# Design review: a nanobody against bacterial acyl carrier protein

The target is a bacterial acyl carrier protein: MSEAAVSTLIPDIKEILAQHGRFPVENLSGADDLYNAGLTSLATVAVMLALEDKFNVEFPDTMIGRRTFRSMESIAEAITQLAA

The starting nanobody, numbered sequentially along its chain: QVQLVESGGGLVQAGGSLRLSCAASGSDGPIDVMGWYRQAPGKQRELVAAIDTDGDTLYADSVKGRFTISRGNAKNTVYLQMNSLSVEDTAVYYCAAFFPDDDDDDDDDEPNIYWGQGTQVTVSS

The predicted pose of the binder on its target:
Amino acid sequence: MSEAAVSTLIPDIKEILAQHGRFPVENLSGADDLYNAGLTSLATVAVMLALEDKFNVEFPDTMIGRRTFRSMESIAEAITQLAA
Amino acid sequence: QVQLVESGGGLVQAGGSLRLSCAASGSDGPIDVMGWYRQAPGKQRELVAAIDTDGDTLYADSVKGRFTISRGNAKNTVYLQMNSLSVEDTAVYYCAAFFPDDDDDDDDDEPNIYWGQGTQVTVSS
Repeated sequence: MSEAAVSTLIPDIKEILAQHGRFPVENLSGADDLYNAGLTSLATVAVMLALEDKFNVEFPDTMIGRRTFRSMESIAEAITQLAA
Repeated sequence: QVQLVESGGGLVQAGGSLRLSCAASGSDGPIDVMGWYRQAPGKQRELVAAIDTDGDTLYADSVKGRFTISRGNAKNTVYLQMNSLSVEDTAVYYCAAFFPDDDDDDDDDEPNIYWGQGTQVTVSS
């Protein structure tokens, strides 16, 4: 996996989390646990839809869960896998 | 385990309305997020609407202003009021329940989504 590809996505993912996540994201790093930071179940769905629209991907059932949305890095990895 | 039963689908003329219902059973308490997905022939399943126990809602852009999701008093029943239907709304509609329970086992990421059997909505021109 390219480190550069993941790091390229983080700013866009952080912006989507700020717009749709309903919790403070300004001081989070890419590895920080988003659910510990305040991400809710409904906000996860909202973030997922915004990510699908932004990156033109669709999350399969097997990715719709806490592991995929645990951090900005795990989200970026999922998007990279889906866009490949 | 959670079981979801949809009802209310059918055939309707373009411009018409339908109301879908979904009842969940097998949960010890309120299901945090419930919603509706739909899948048209040859297409991927897409989210239509979702609602949490506080009544906050989420809609796909394609249905905003036409569809309304609501939650019954028991909170494990959800409804989808679909107005101004068009042929593009033709699909199988699936009730969904999200159980994003915290799992202390951090090497396993269990699926947190349950589906109903689906109810057909067909909009004729």

All structures and all effects on binding described here are computed by a model, not measured.

## CDR3 near target S41 and R66

The first variant carries E110L in the binder's CDR3, where the glutamate has no stable contact with the target. It ranks level with the starting design. The leucine finds no partner either, which probably explains why trading a charge for a hydrophobic group matters so little. The starting sequence remains the working design, the best so far and the basis for each comparison.

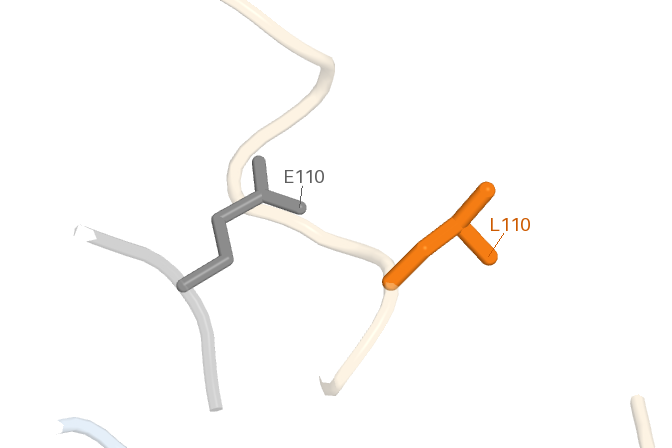
E110L, with the old side chain in gray and the new one in orange; target residues, blue in the close-ups, are too distant to appear here. Throughout, dashed lines are the polar contacts of just the one model drawn; the description keeps to bonds found in a majority of the models.

P100S replaces a CDR3 proline that rests against target S41. The swap is predicted to be harmless, but brings no gain and is not kept. The serine leaves S41 and only grazes target R66, suggesting that the proline's contact contributes little.

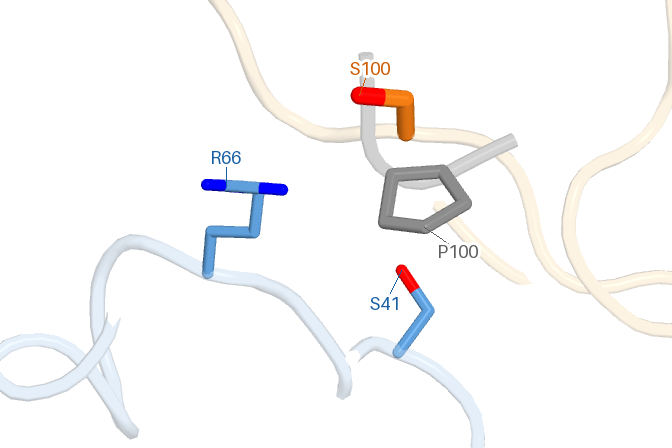
P100S with target S41 and R66.

Binder D102, which has no lasting contact with the target, becomes serine in D102S. Predicted affinity is about the same, and the working design stands. S102 just brushes target R66, apparently too lightly to matter.

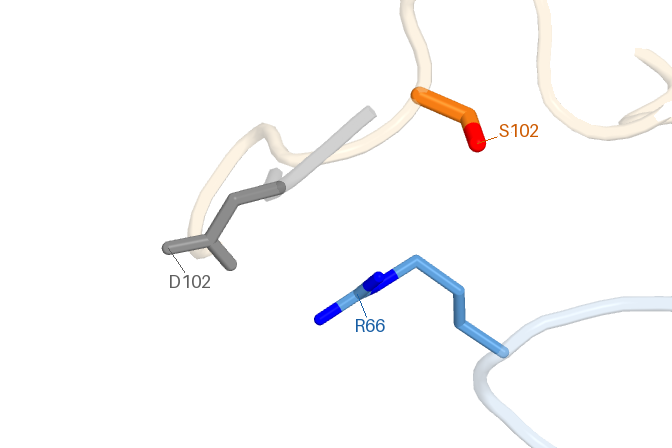
D102S beside target R66.

P100G returns to the proline against target S41 and removes its side chain altogether. The ranking hardly moves, so proline stays. The glycine backbone forms a hydrogen bond to target R66, a gain that may be offset by lost packing or a more flexible loop.

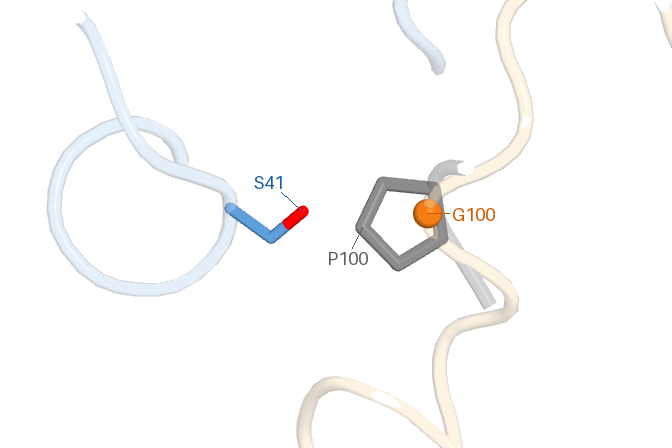
P100G with target S41.

## CDR2 at target L42

In CDR2, binder D52 lies against target L42, and D52V puts a branched hydrophobic residue in its place. This variant ranks worse and is dropped. The valine still meets L42, but other contacts change: binder L58 trades target V45 for L42, binder Y37 reaches target L49, and binder Q44 leaves target E58. Pairing valine with leucine looks sensible locally, yet it may disturb how the surrounding surface sits on the target.

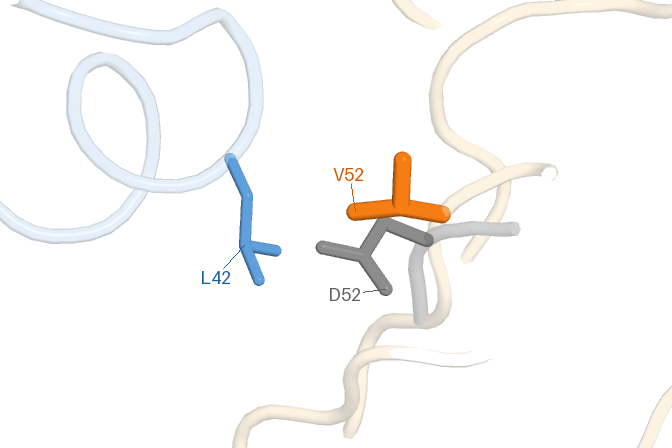
D52V next to target L42.

D52F replaces the same aspartate beside target L42 with an aromatic ring. Predicted affinity is far lower, and the working design keeps D52. The model cannot place this variant on the target with confidence, so there are no new contacts to interpret. Taken with valine, the result suggests that the position suits a small polar side chain better than a hydrophobic one, though the roles of charge and shape are not separated.

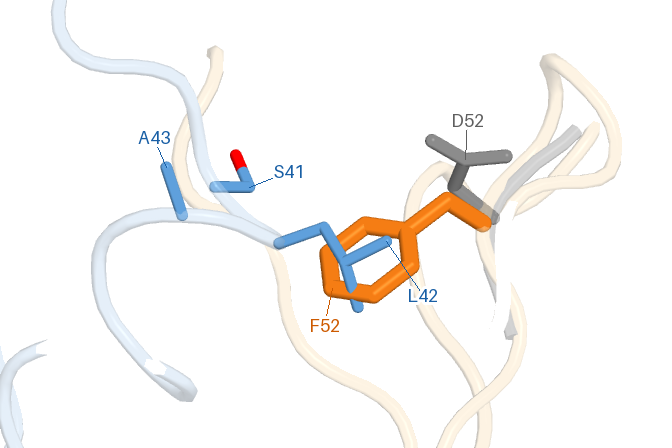
D52F overlaid on the earlier design's pose, with target S41, L42 and A43.

## The acidic stretch of CDR3 near target R66 and R67

D103E lengthens an acidic binder side chain that only skims target R66. The variant ranks about even with the working design and is not carried forward. The glutamate does reach R66, lying against it and forming a salt bridge. Such a pair may earn little because flexible charged groups give up both water and freedom of motion to meet.

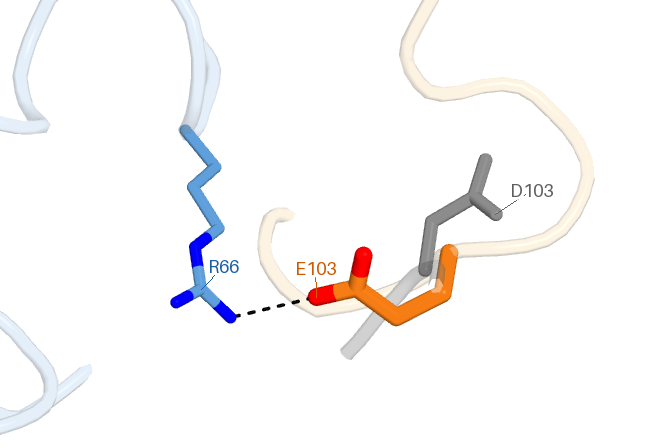
D103E with target R66.

Farther along the loop, binder D108 makes glancing contact with target R67, and D108P substitutes a proline. The swap is predicted to be neutral and is set aside. P108 lightly touches target T62 and R67, and the pose shifts. Binder N112 gains hydrogen bonds to the backbone of target D61 and I64, along with packing against I64. Meanwhile, framework residues Q44, R45 and L47 lose their respective contacts with target E58, D61 and V45, so gains and losses may cancel.

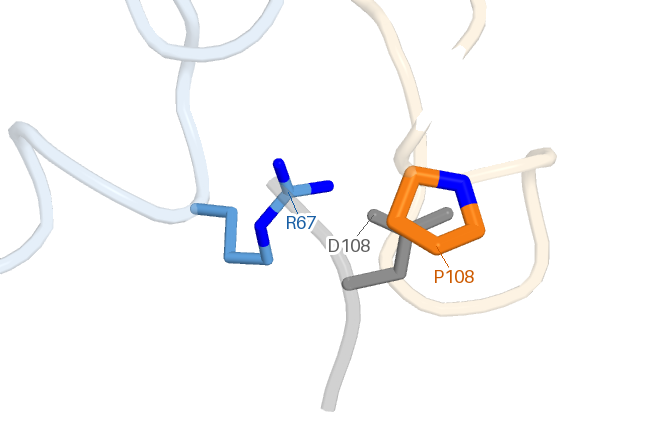
D108P with target R67.

D108Q exchanges that same aspartate at the edge of target R67 for a neutral amide. Predicted affinity stays roughly where it was, as does the working design. The glutamine holds no steady contact, and binder L47 slips off target V45 at no apparent cost.

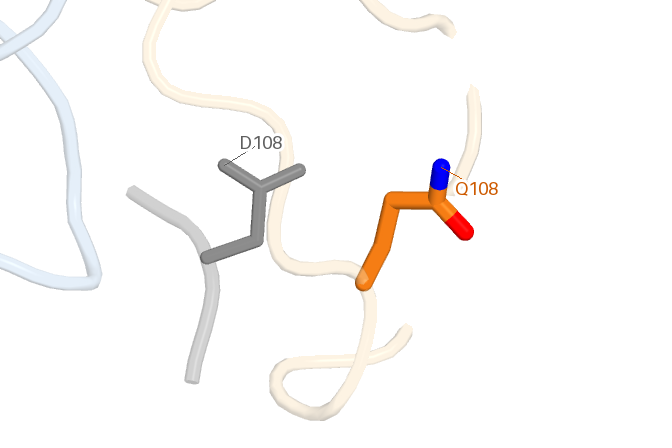
D108Q, with no target residue near enough to draw.

The neighboring binder residue, D109, also just reaches target R67, and D109Y makes it a tyrosine. The variant ranks no better or worse and is not adopted. The ring finds nothing on the target to settle against, so its extra surface probably goes unused.

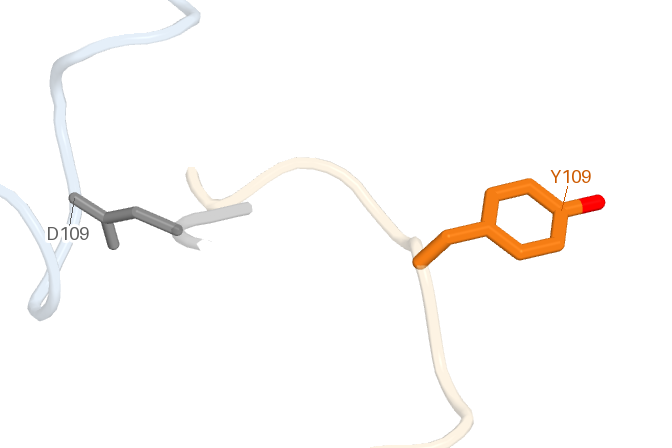
D109Y, with no target residue in range.

D108S tries a small hydroxyl side chain in place of the aspartate that grazes target R67. The prediction is essentially unchanged, and D108 stays. The serine has no regular partner, and although binder N112 gains packing against target I64, this does not show in the ranking.

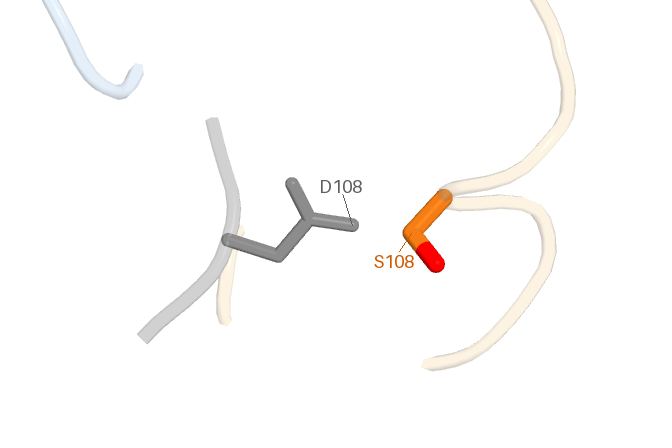
D108S, shown without target residues because none is close.

In D109T, threonine replaces the other aspartate that lightly touches target R67. This swap is predicted to be neither helpful nor harmful and is not kept. T109 has no stable contact, while binder Q44 and W115 lose their packing against target E58 and D61, respectively. The swaps at 108 and 109 together suggest that neither aspartate contributes much individually in this design.

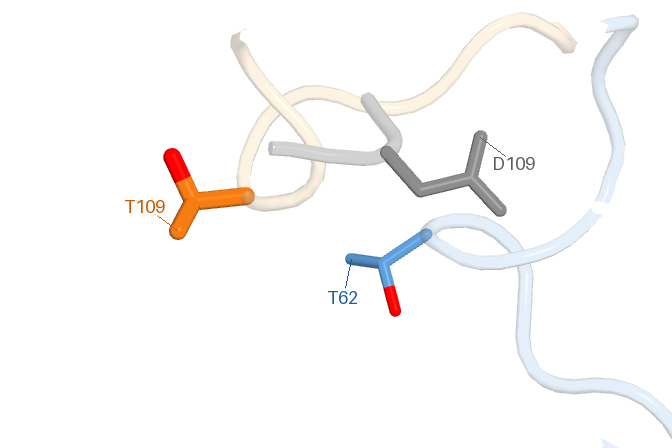
D109T with target T62.

## CDR3 positions 99 to 101

D101Y places a tyrosine at the start of the binder's acidic stretch, where the aspartate makes only faint contact with target R66. The variant ranks better and becomes the working design. The tyrosine itself still only brushes R66, so its own contacts do not explain the gain. Elsewhere, binder F99 comes against target I64 and binder Q44 forms a hydrogen bond to target E58, while the salt bridge from binder R45 to target D61 disappears. The benefit may be indirect, arising from a change in how the loop sits.

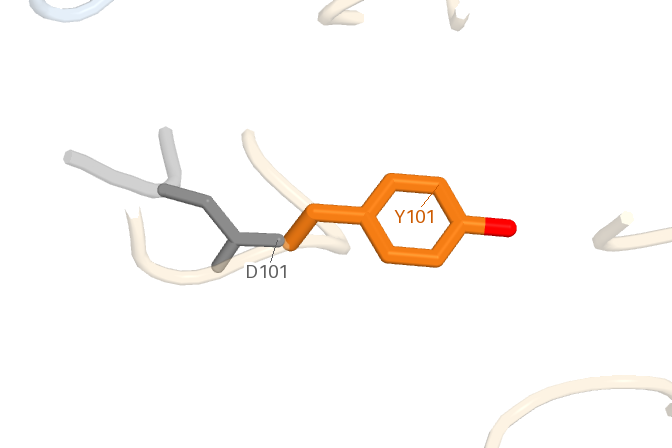
D101Y, with no target residue close enough to show.

Binder F99 now nestles among target S41, T44, I64, G65 and R66, and F99Y adds a hydroxyl to its ring. Predicted affinity is lower, so phenylalanine is retained. The tyrosine keeps no steady hold on the target. Binder Q44 also loses its hydrogen bond to target E58, although binder R45 regains its salt bridge to target D61 and binder F98 meets target I64. A likely reason is that the site has no room or hydrogen-bond partner for the hydroxyl.

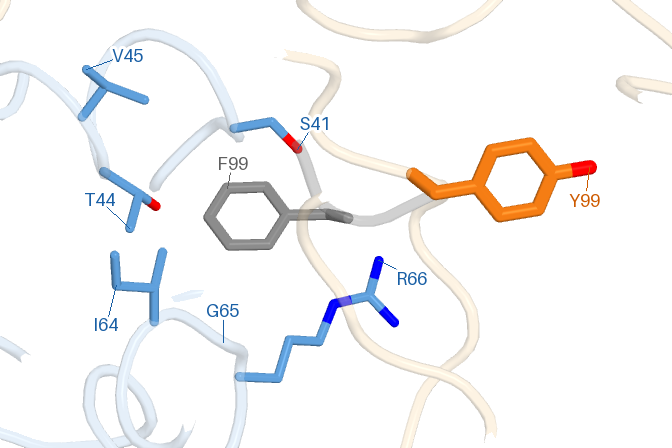
F99Y with target S41, T44, V45, I64, G65 and R66.

P100I replaces the binder's proline, which in the current working design has no consistent contact with the target. The swap is predicted to be helpful and joins D101Y in the working design. The isoleucine fits against target Y35, S41, T44 and G65, and its backbone forms a hydrogen bond with that of target R66.

The neighbors rearrange as well. Binder F99 gives up target S41 and T44, while binder Y101 now lies against target Y35 and bonds to the backbone of target S41. In CDR1, V33 gains target V45 and D32 loses its hydrogen bond to target S41. Isoleucine probably helps by combining hydrophobic bulk with the backbone NH that proline lacks. Serine and glycine offer the NH without the bulk and bring no gain, though both are tested without Y101.

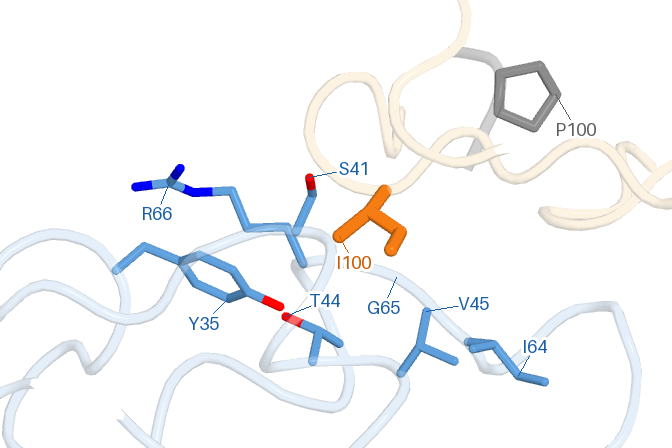
P100I among target Y35, S41, T44, I64, G65 and R66.

## The two flanks of CDR3, at target D61 and S41

Near the far end of CDR3, binder I113 sits against target D61 and I64, and I113R makes it long and positively charged. Predicted affinity is higher, and the working design takes on this swap too. The arginine preserves the packing against both residues and adds a salt bridge to D61, a backbone-to-backbone hydrogen bond with D61, and a hydrogen bond to the backbone of target F59. Binder N112 engages target G65 as binder I100 leaves it, and binder D32 settles against target S41. Arginine seems to suit the site because its aliphatic stem can stand in for isoleucine while its charged tip complements the target's aspartate.

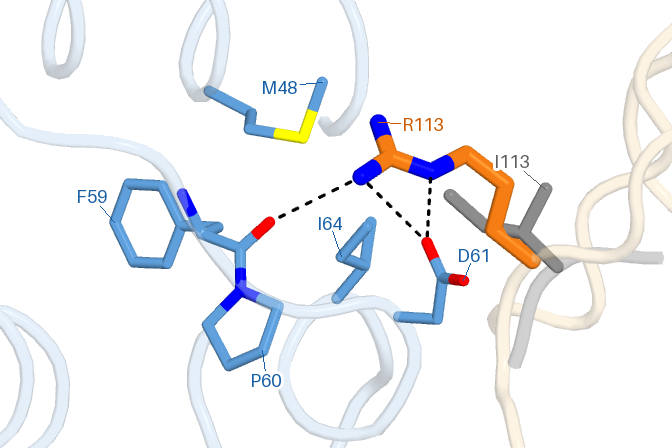
I113R with target M48, F59, P60, D61 and I64.

Binder Y101 now contacts target Y35, T40 and S41, with a hydrogen bond to the S41 backbone, and Y101E returns an acid to the position. The variant ranks worse, so tyrosine stays. The glutamate forms a hydrogen bond to S41 but reproduces none of the packing, and binder D32 loses its contact with S41. With both aspartate and glutamate ranking below tyrosine, the position appears to prefer a broad, uncharged ring to a carboxylate.

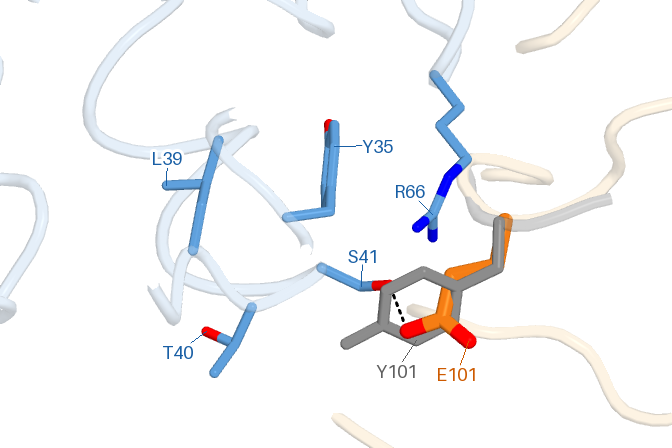
Y101E with target Y35, L39, T40, S41 and R66.

F99L substitutes leucine for a binder phenylalanine that by now only grazes target G65. The swap is predicted to be harmful and is discarded. The leucine has no lasting contact, binder D32 comes off target S41, and binder N112 loses its hydrogen bond to the backbone of target M63. Direct contact at 99 explains little here. Since tyrosine and leucine both fall short, the exact shape of phenylalanine may help to hold the loop in place.

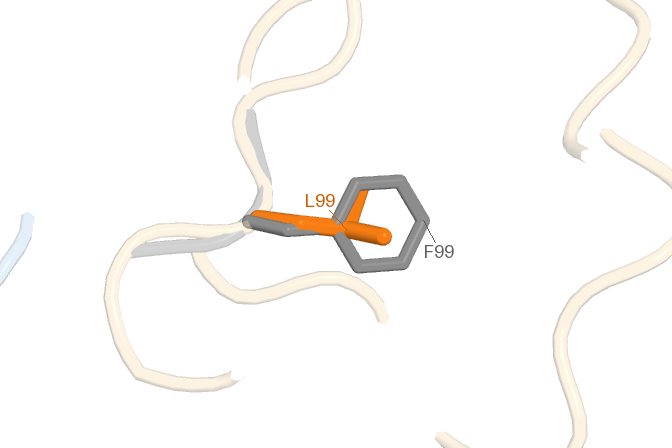
F99L, with no target residue within drawing distance.

R113Y puts an aromatic ring in place of the binder arginine that pairs with target D61, leans on target I64 and bonds to the backbone of target F59. It ranks far worse, and the working design keeps R113. The tyrosine still touches D61 and I64, but the salt bridge and hydrogen bonds are gone. Binder D32, F98 and I100 also lose their packing against target S41, I64 and Y35, respectively. New contacts from binder Y37 to target L49, binder T57 to target R22 and binder D102 to target R66 do not compensate. Isoleucine and tyrosine both supply packing here, so arginine's advantage probably lies in its charge and hydrogen bonding.

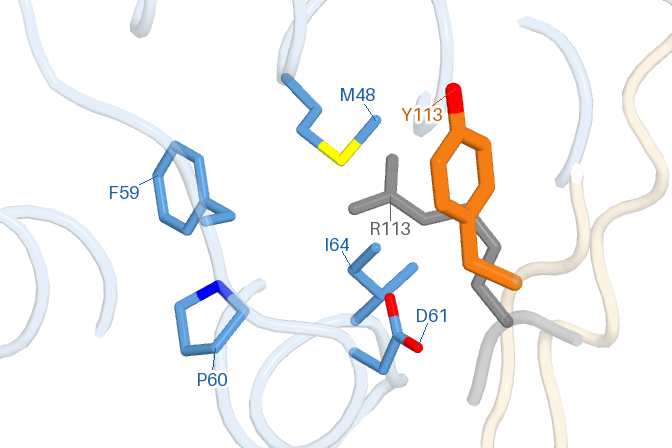
R113Y with target M48, F59, P60, D61 and I64.

## The interface as a whole

The best design overall combines D101Y, P100I and I113R. It ranks far better than the starting nanobody, and its interface is predicted with confidence.

Its sequence is: QVQLVESGGGLVQAGGSLRLSCAASGSDGPIDVMGWYRQAPGKQRELVAAIDTDGDTLYADSVKGRFTISRGNAKNTVYLQMNSLSVEDTAVYYCAAFFIYDDDDDDDDEPNRYWGQGTQVTVSS

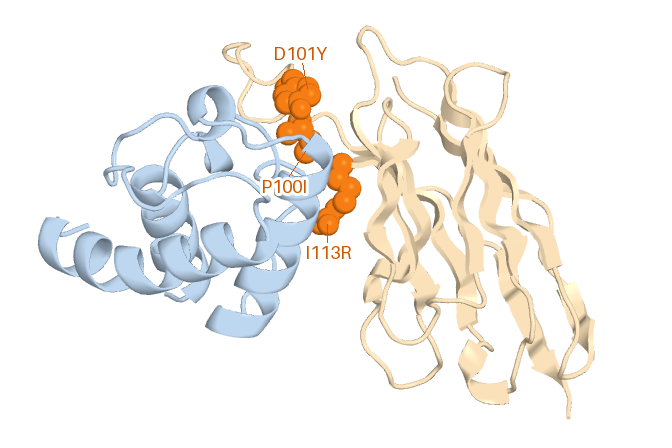
The whole final complex, with the target in pale blue, the binder in pale orange and the side chains changed by P100I, D101Y and I113R as orange spheres.

The predictions favor a binder that engages this target with both flanks of CDR3. Around target Y35, S41 and T44, they favor a branched hydrophobic residue at binder position 100, with a backbone free to bond to target R66, followed by tyrosine at 101. At target D61, they favor arginine at 113, supported by binder W115 and by binder N112, which bonds along the target backbone at D61, M63, I64 and G65. Binder V33, L47, L58 and F98 cover the hydrophobic surface formed by target L42, V45, A46, L49 and I64, although no swap tests them.

The modelled results also argue for keeping phenylalanine at binder position 99 and aspartate at 52, however modest their contacts look. They count against hydrophobic replacements at 52, an acid at 101, and a side chain at 113 that offers only packing. Binder D103, D105 and D108 reach target R67 in the final model, but single swaps at 102, 103, 108, 109 and 110, all made on the starting design, leave the ranking about the same. The predicted gains come from the flanks of the loop, where close packing is combined with hydrogen bonds to the target's backbone.